# Mutating a nanobody against ribosomal protein uL23

The target is the bacterial large ribosomal subunit protein uL23.

Target sequence: MRGTLVLLRPVITERSMTETGSGRYTFEVIKDATKQEIAAAVAEAFKVDVVDVNTMTVRGKERRLGRRIGRRPDWKKAIVTIAEGQKIERYFVEGV

Starting nanobody, numbered sequentially along the chain: QVQLVESGGGLVQPGGSLRLSCAASRSLLDFNFVGWYRQAPGKERESVASHLFEDVITYADSVKGRFTISRDNAKNTVYLQMNSLKPEDTAVYYCTTWEKRTREQSWGQGTQVTVSS

The two are predicted to dock like this:
Amino acid sequence: MRGTLVLLRPVITERSMTETGSGRYTFEVIKDATKQEIAAAVAEAFKVDVVDVNTMTVRGKERRLGRRIGRRPDWKKAIVTIAEGQKIERYFVEGV
Amino acid sequence: QVQLVESGGGLVQPGGSLRLSCAASRSLLDFNFVGWYRQAPGKERESVASHLFEDVITYADSVKGRFTISRDNAKNTVYLQMNSLKPEDTAVYYCTTWEKRTREQSWGQGTQVTVSS
Repeated sequence: MRGTLVLLRPVITERSMTETGSGRYTFEVIKDATKQEIAAAVAEAFKVDVVDVNTMTVRGKERRLGRRIGRRPDWKKAIVTIAEGQKIERYFVEGV
Repeated sequence: QVQLVESGGGLVQPGGSLRLSCAASRSLLDFNFVGWYRQAPGKERESVASHLFEDVITYADSVKGRFTISRDNAKNTVYLQMNSLKPEDTAVYYCTTWEKRTREQSWGQGTQVTVSS
């Protein structure tokens, strides 16, 4: 396994912060990361028990680049669910 | 709602072995996560061994090499093989599951394991 290197950054939005109350934490991960690798990485990095991982590809946004329309690269998002009664207290802090 | 019934606990001498069983009232394939936790008197419940996605197995450092989690999907039963038992393994052992559909974690009533001379 590639260890915690599969976790690129926390994804911090109003929705993702709200979901932390239900034990769900959202991360950007490398594109070929497996659910198994993500689960192991989160468990090691934050010392929590992972009970589920859902992954999805997020289509990059279109953006205006002068007179041209470009598109940001697609990226992979993971929603990690941890065991009842546990928290990731450093979720909003960089350093994964 | 799933019912979980643990069995196989008891009194054993240091160095001995026990096999715990957790019978589930539904198919284990309904659960992403199955695991064993334990709680000693006056301490918080702690994770011992877990099985996620049928292929990710995790052990607490204090039990690695001595304990083995396994499952029998045909019998809807999760096992914990405990070898080389030590007095510090004395605790009530709980089986737990987590179901994605309901987002619920379920617990059994526990089985006592006592390791003493």

All structures and changes in binding described here are computed predictions, with nothing measured at the bench.

## CDR2 and the flanking loops

The first round makes T58L in the nanobody's CDR2, and predicted binding is sharply reduced relative to the starting design. T58 has no consistent contact with the target, and the leucine variant cannot be placed with confidence. The contacts do not explain such a large loss, and the starting design remains the incumbent.

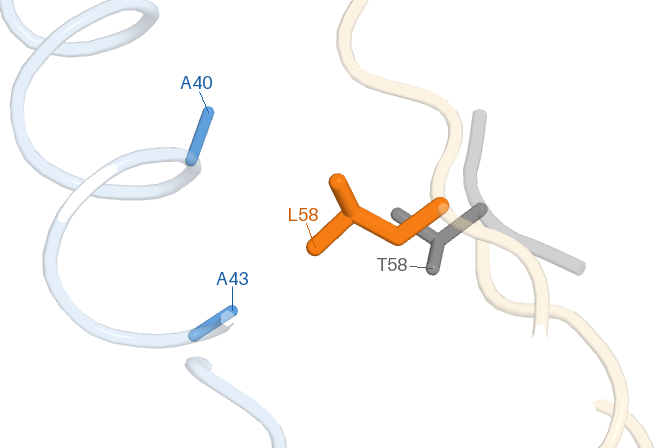
T58L beside target A40 and A43, with the old side chain in gray, the new one in orange and target residues in blue. Dashes in these pictures mark polar contacts in a single prediction; the description keeps to bonds found in a majority of the models.

Next come F33R in CDR1 and K100R in CDR3, a pair that falls far behind in the prediction. In the incumbent, F33 rests on target V51, while K100 forms a salt bridge with target D52 and a hydrogen bond to target N54. No reliable complex emerges for the variant. Arginine at 33 would bring charge to a hydrophobic contact, and at 100 it keeps the charge but changes the reach and shape of the tip. Either could be responsible.

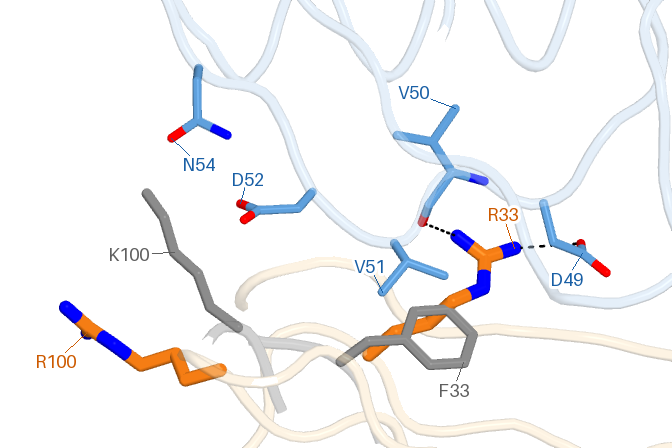
F33R and K100R with target D49, V50, V51, D52 and N54.

F53D, in CDR2, is expected to give a much weaker binder. The phenylalanine ring lies across the target's helical K35 and Q36 and its strand residues D52 and V53. With aspartate there, the model finds no convincing way to dock the nanobody. The likely cost is the loss of a broad packing surface, compounded by a carboxylate near target D52.

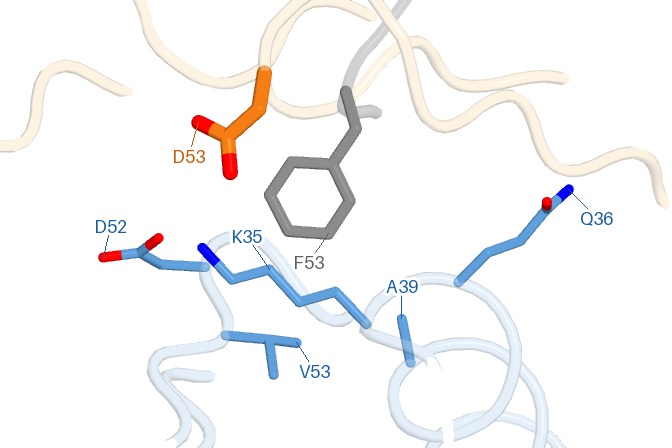
F53D with target K35, Q36, A39, D52 and V53.

N32D in CDR1, together with D55S in CDR2, comes out ahead in the prediction. Locally this is surprising. N32 gives up a hydrogen bond to target D52 and leaves an aspartate near that like charge, while S55 only grazes target Q36, which D55 packed against and hydrogen-bonded to. Elsewhere, though, the nanobody's F53 now reaches target A39 and its V56 reaches target A40. CDR2 may be settling more snugly against the helix, although neither mutation can take the credit alone. Both are carried forward in the new incumbent.

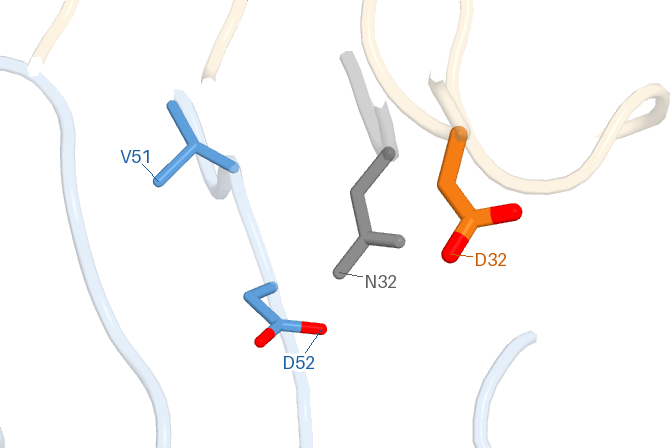
N32D with target V51 and D52.

## CDR2 and the target helix

With F53M and S55T, predicted binding is reduced. Methionine still packs against target K35 and Q36, and its backbone hydrogen-bonds to Q36, but the ring's contacts with target A39, D52 and V53 are gone. T55 skims Q36 much as serine did. A new hydrogen bond from the nanobody's W107 to target E84 does not make up the difference. I suspect that a flexible chain cannot span helix and strand as the flat ring does, though the threonine may contribute.

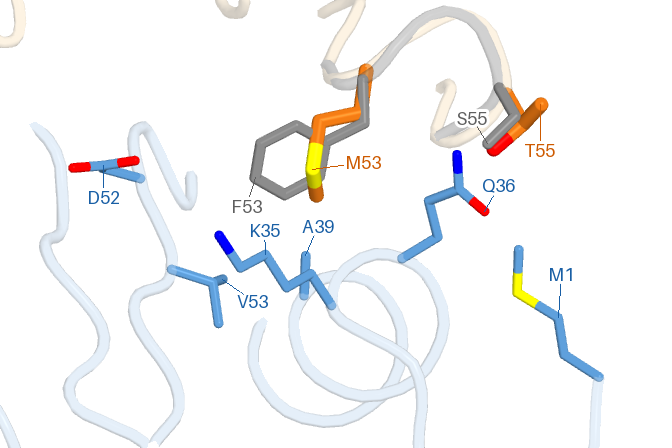
F53M and S55T with target M1, K35, Q36, A39, D52 and V53.

F53D is tried again, now on the incumbent carrying D32 and S55, and it finishes far behind in the prediction. The ring it removes covers target A39 as well as K35, Q36, D52 and V53, and the variant again has no dependable pose. Seeing this on both backgrounds suggests that a short, acidic side chain is a poor match for the site.

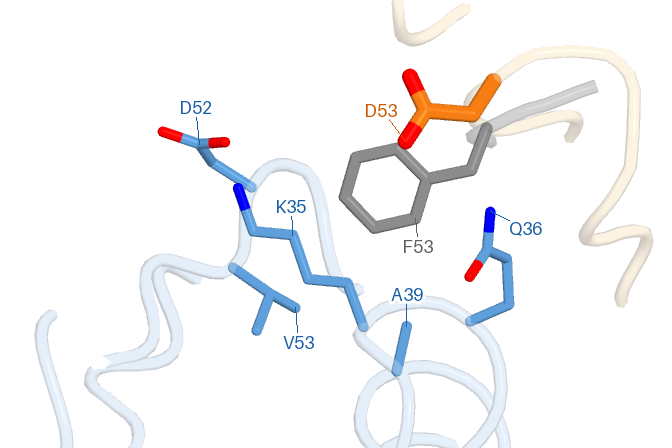
F53D among target K35, Q36, A39, D52 and V53.

## Around the target's strands and loops

Pairing T58D in CDR2 with R103L in CDR3 greatly reduces predicted binding. T58 only brushes target A43, and R103 sits close to target R24, another positive charge. Leucine would remove that repulsion but offer the arginine no polar partner. With no trustworthy structure for the variant, and with position 58 already sensitive in the first round, the loss cannot be assigned to either mutation.

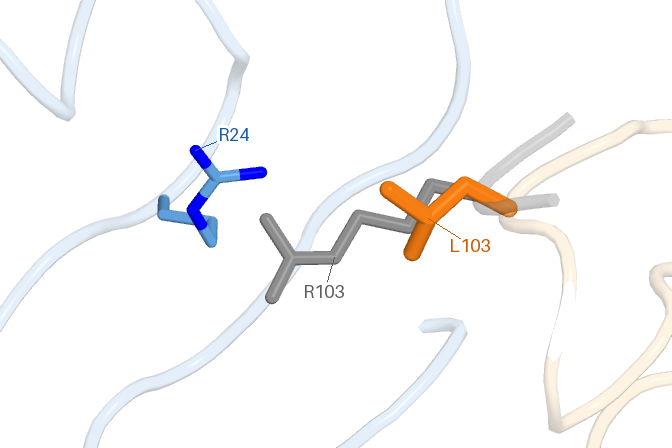
R103L near target R24, with the variant laid onto the earlier design's pose.

The following round combines F33G and L52N, and the result is expected to be a far weaker binder. The nanobody's F33 and L52, from CDR1 and CDR2, both press on target V50 and V51. Glycine removes one side chain outright and asparagine makes the other polar, and the model no longer settles on a binding mode. Presumably the valines have lost their hydrophobic cover, though glycine could also loosen CDR1.

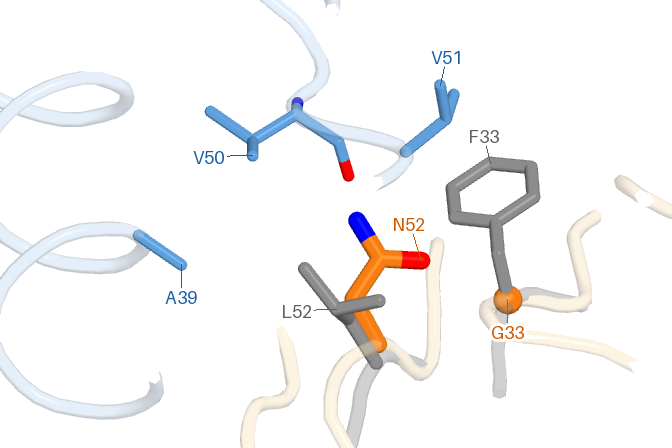
L52N and F33G with target A39, V50 and V51, the variant superposed on the earlier design's pose.

S50D in CDR2 with Q105Y in CDR3 lands well behind in the prediction. In the incumbent, S50 is just within reach of target D49, and Q105 lies against target E84, with hydrogen bonds involving the backbone. The variant's placement is too uncertain to read. An aspartate facing D49 is an obvious candidate for repulsion, but this round cannot separate it from the bulkier tyrosine.

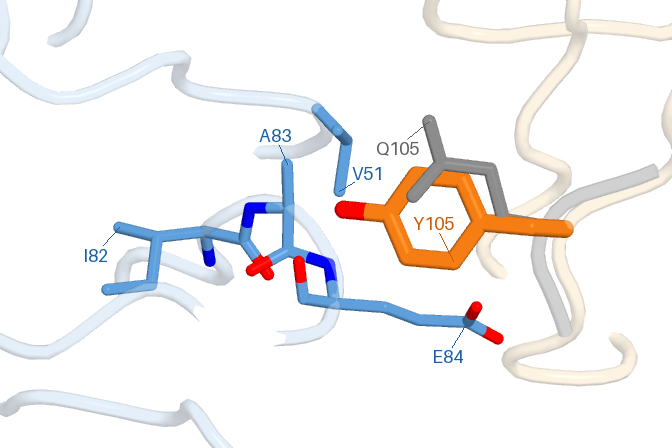
Q105Y with target V51, I82, A83 and E84, the variant laid onto the earlier design's pose.

On its own, R103Y lowers predicted binding by a wide margin. It removes the like-charge pairing with target R24, yet yields no credible complex. Getting rid of the positive charge is therefore not sufficient, and a large, rigid ring may simply not fit here.

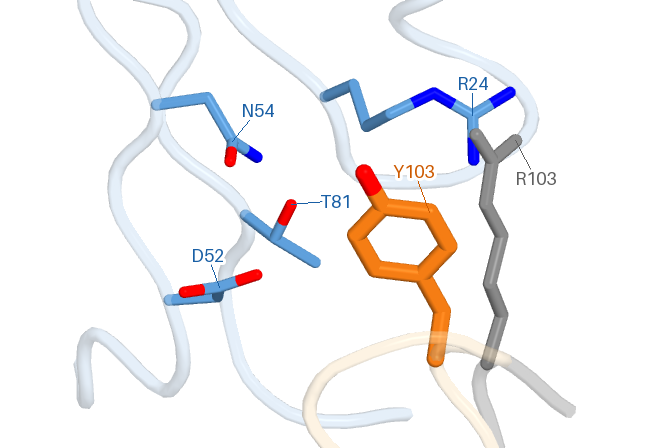
R103Y with target R24, D52, N54 and T81, the variant superposed on the earlier design's pose.

Predicted binding is improved by L29S in CDR1 combined with R103Q. Position 29 has no lasting contact with the target as either leucine or serine. Q103, however, hydrogen-bonds to target R24, replacing a repulsion with an attraction. A neutral, flexible amide can accept a hydrogen bond from arginine, which leucine cannot do and tyrosine may be badly placed to do. That is the likelier source of the gain, although an indirect effect of S29 is not excluded. The incumbent now carries both mutations.

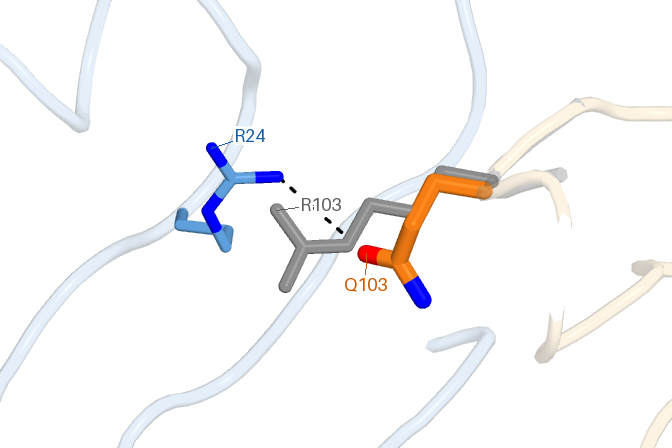
R103Q with target R24.

## Side-chain shape in CDR2 and CDR3

S50A and V56I, both in CDR2, are expected to make a much weaker binder. S50 lies at the edge of contact with target D49, and V56 fits against target Q36, A39 and A40. Although the mutations only remove a hydroxyl and add a methyl group, the variant cannot be docked reliably. Isoleucine might crowd the helix, or the hydroxyl might matter more than its light contact suggests.

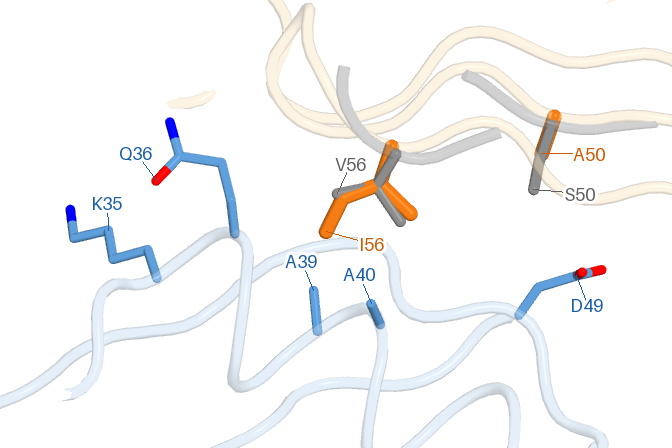
V56I and S50A with target K35, Q36, A39, A40 and D49, the variant laid onto the earlier design's pose.

With L52V and Q105Y, predicted binding is essentially unchanged, so the incumbent stays. The shorter V52 only grazes target A39, V50 and V51, where leucine packed against both valines. The nanobody's framework residue Y37 also loses its hydrogen bonds to target D49 and Q86. Meanwhile Y105 keeps the packing on target E84 and the hydrogen bond to its backbone, and adds packing on target V51, so gains and losses may cancel. Tyrosine can evidently be accommodated at 105, which casts more suspicion on S50D in the earlier pairing.

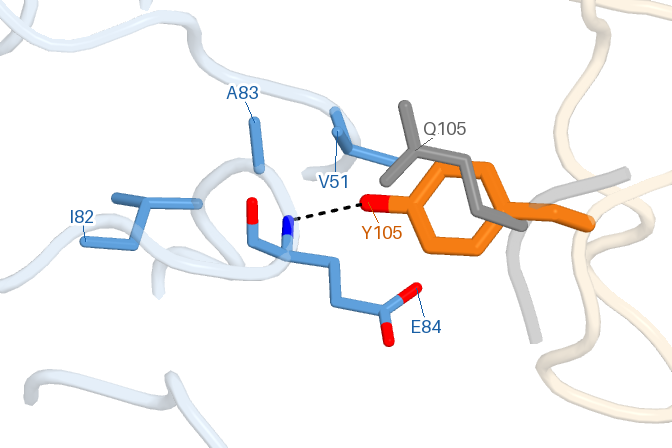
Q105Y with target V51, I82, A83 and E84.

The combination of F53L and V56I trails the incumbent by a long way in the prediction. L53 holds on to target K35 and Q36 but loses A39, D52 and V53, just as methionine did. I56 keeps target Q36 but loses A39 and A40, and the nanobody's K100 stops packing on target D52. Hydrophobicity alone seems insufficient here without the right shape. V56I has now appeared in two pairs with large losses, though never alone.

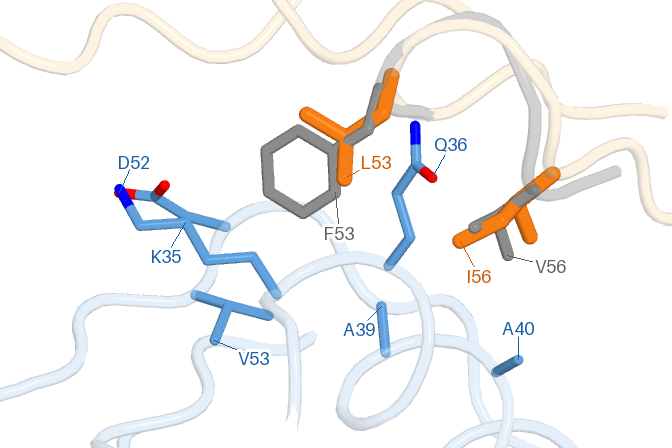
F53L and V56I with target K35, Q36, A39, A40, D52 and V53.

## The aromatic positions of CDR1 and CDR2

F53R reduces predicted binding. Arginine might seem a natural partner for target D52, but it makes no stable contact with the target, and all of the ring's packing is lost. Elsewhere, the nanobody's F33 picks up target D49 and its K100 is no longer close to the like charge of target K35. Neither shift compensates.

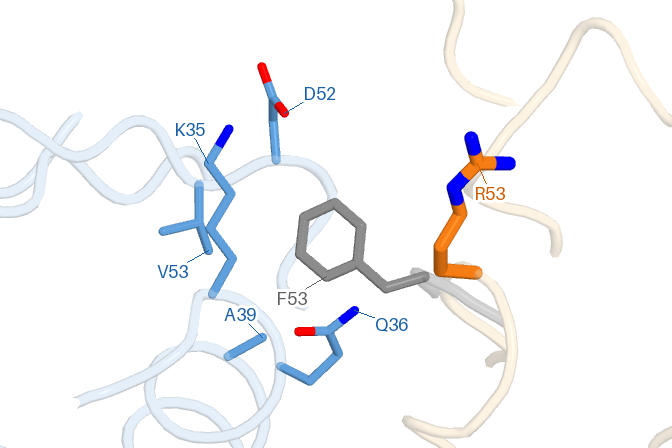
F53R with target K35, Q36, A39, D52 and V53.

A serine at the same position, F53S, is also expected to give a weaker binder. It too has no persistent contact with the target, and the same shifts appear at the nanobody's F33 and K100. When a long charged residue and a small neutral one behave so similarly, the missing ring is the simplest explanation.

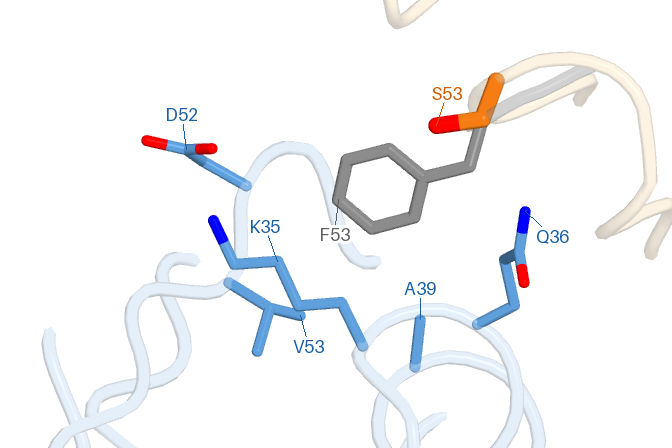
F53S with target K35, Q36, A39, D52 and V53.

F33Y comes out ahead in the prediction and becomes the incumbent. Tyrosine preserves the ring's packing on target V50 and V51, and adds both packing and a hydrogen bond with target D49. The nanobody's K100 loses its packing on target D52 but keeps the salt bridge, and is again clear of target K35. Because this mutation is made alone, the gain belongs to it, most plausibly through a hydroxyl that reaches the acid at the rim of the hydrophobic patch.

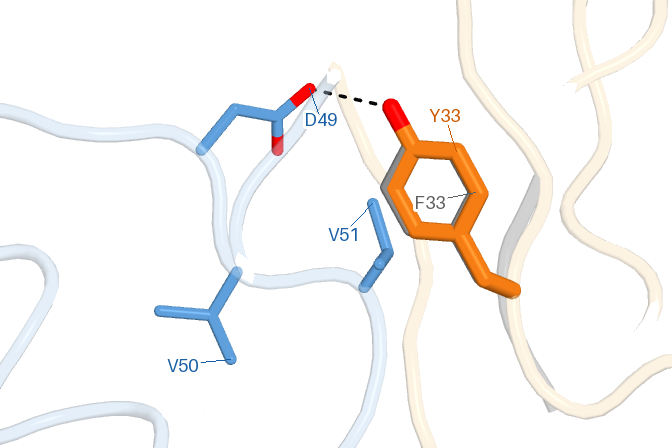
F33Y with target D49, V50 and V51.

## What uL23 asks of a binder

The best design overall carries L29S, N32D, F33Y, D55S and R103Q. It is expected to be a far stronger binder than the starting nanobody, although confidence in its modelled interface is only moderate.

Final sequence: QVQLVESGGGLVQPGGSLRLSCAASRSLSDFDYVGWYRQAPGKERESVASHLFESVITYADSVKGRFTISRDNAKNTVYLQMNSLKPEDTAVYYCTTWEKRTQEQSWGQGTQVTVSS

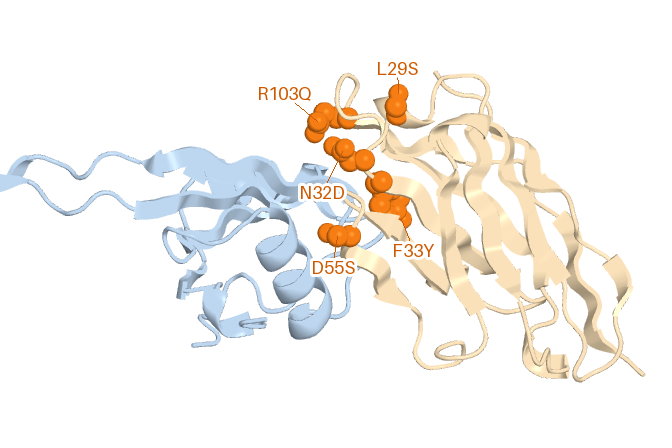
The whole final complex, with the target in pale blue, the nanobody in pale orange and side chains that differ from the start as orange spheres.

The predictions favor a hydrophobic center with well-matched polar partners around it. The clearest preference is for the nanobody's F53, whose ring bridges the target's helix at K35, Q36 and A39 and its strand at D52 and V53. Beside it, the nanobody's V56 meets target Q36 and A40. The target's V50 and V51 are covered by the nanobody's Y33 and L52, with W98 lying on target V51 and T81.

Around that center, target D49 takes hydrogen bonds from the hydroxyls of the nanobody's Y33, Y37 and S50. Target D52 and N54 are served by the lysine at 100, target R24 by the neutral amide at 103, and the backbone of target E84 by the glutamine at 105, where tyrosine can also fit.

The predictions argue against replacing the ring at 53 with an aliphatic, charged or small polar side chain, and against tyrosine at 103 or leucine at 58. With less certainty, since these were changed only in pairs, they disfavor stripping the hydrophobic side chains from 33 and 52, removing the hydroxyl at 50, enlarging V56, or using arginine at 100 or leucine at 103.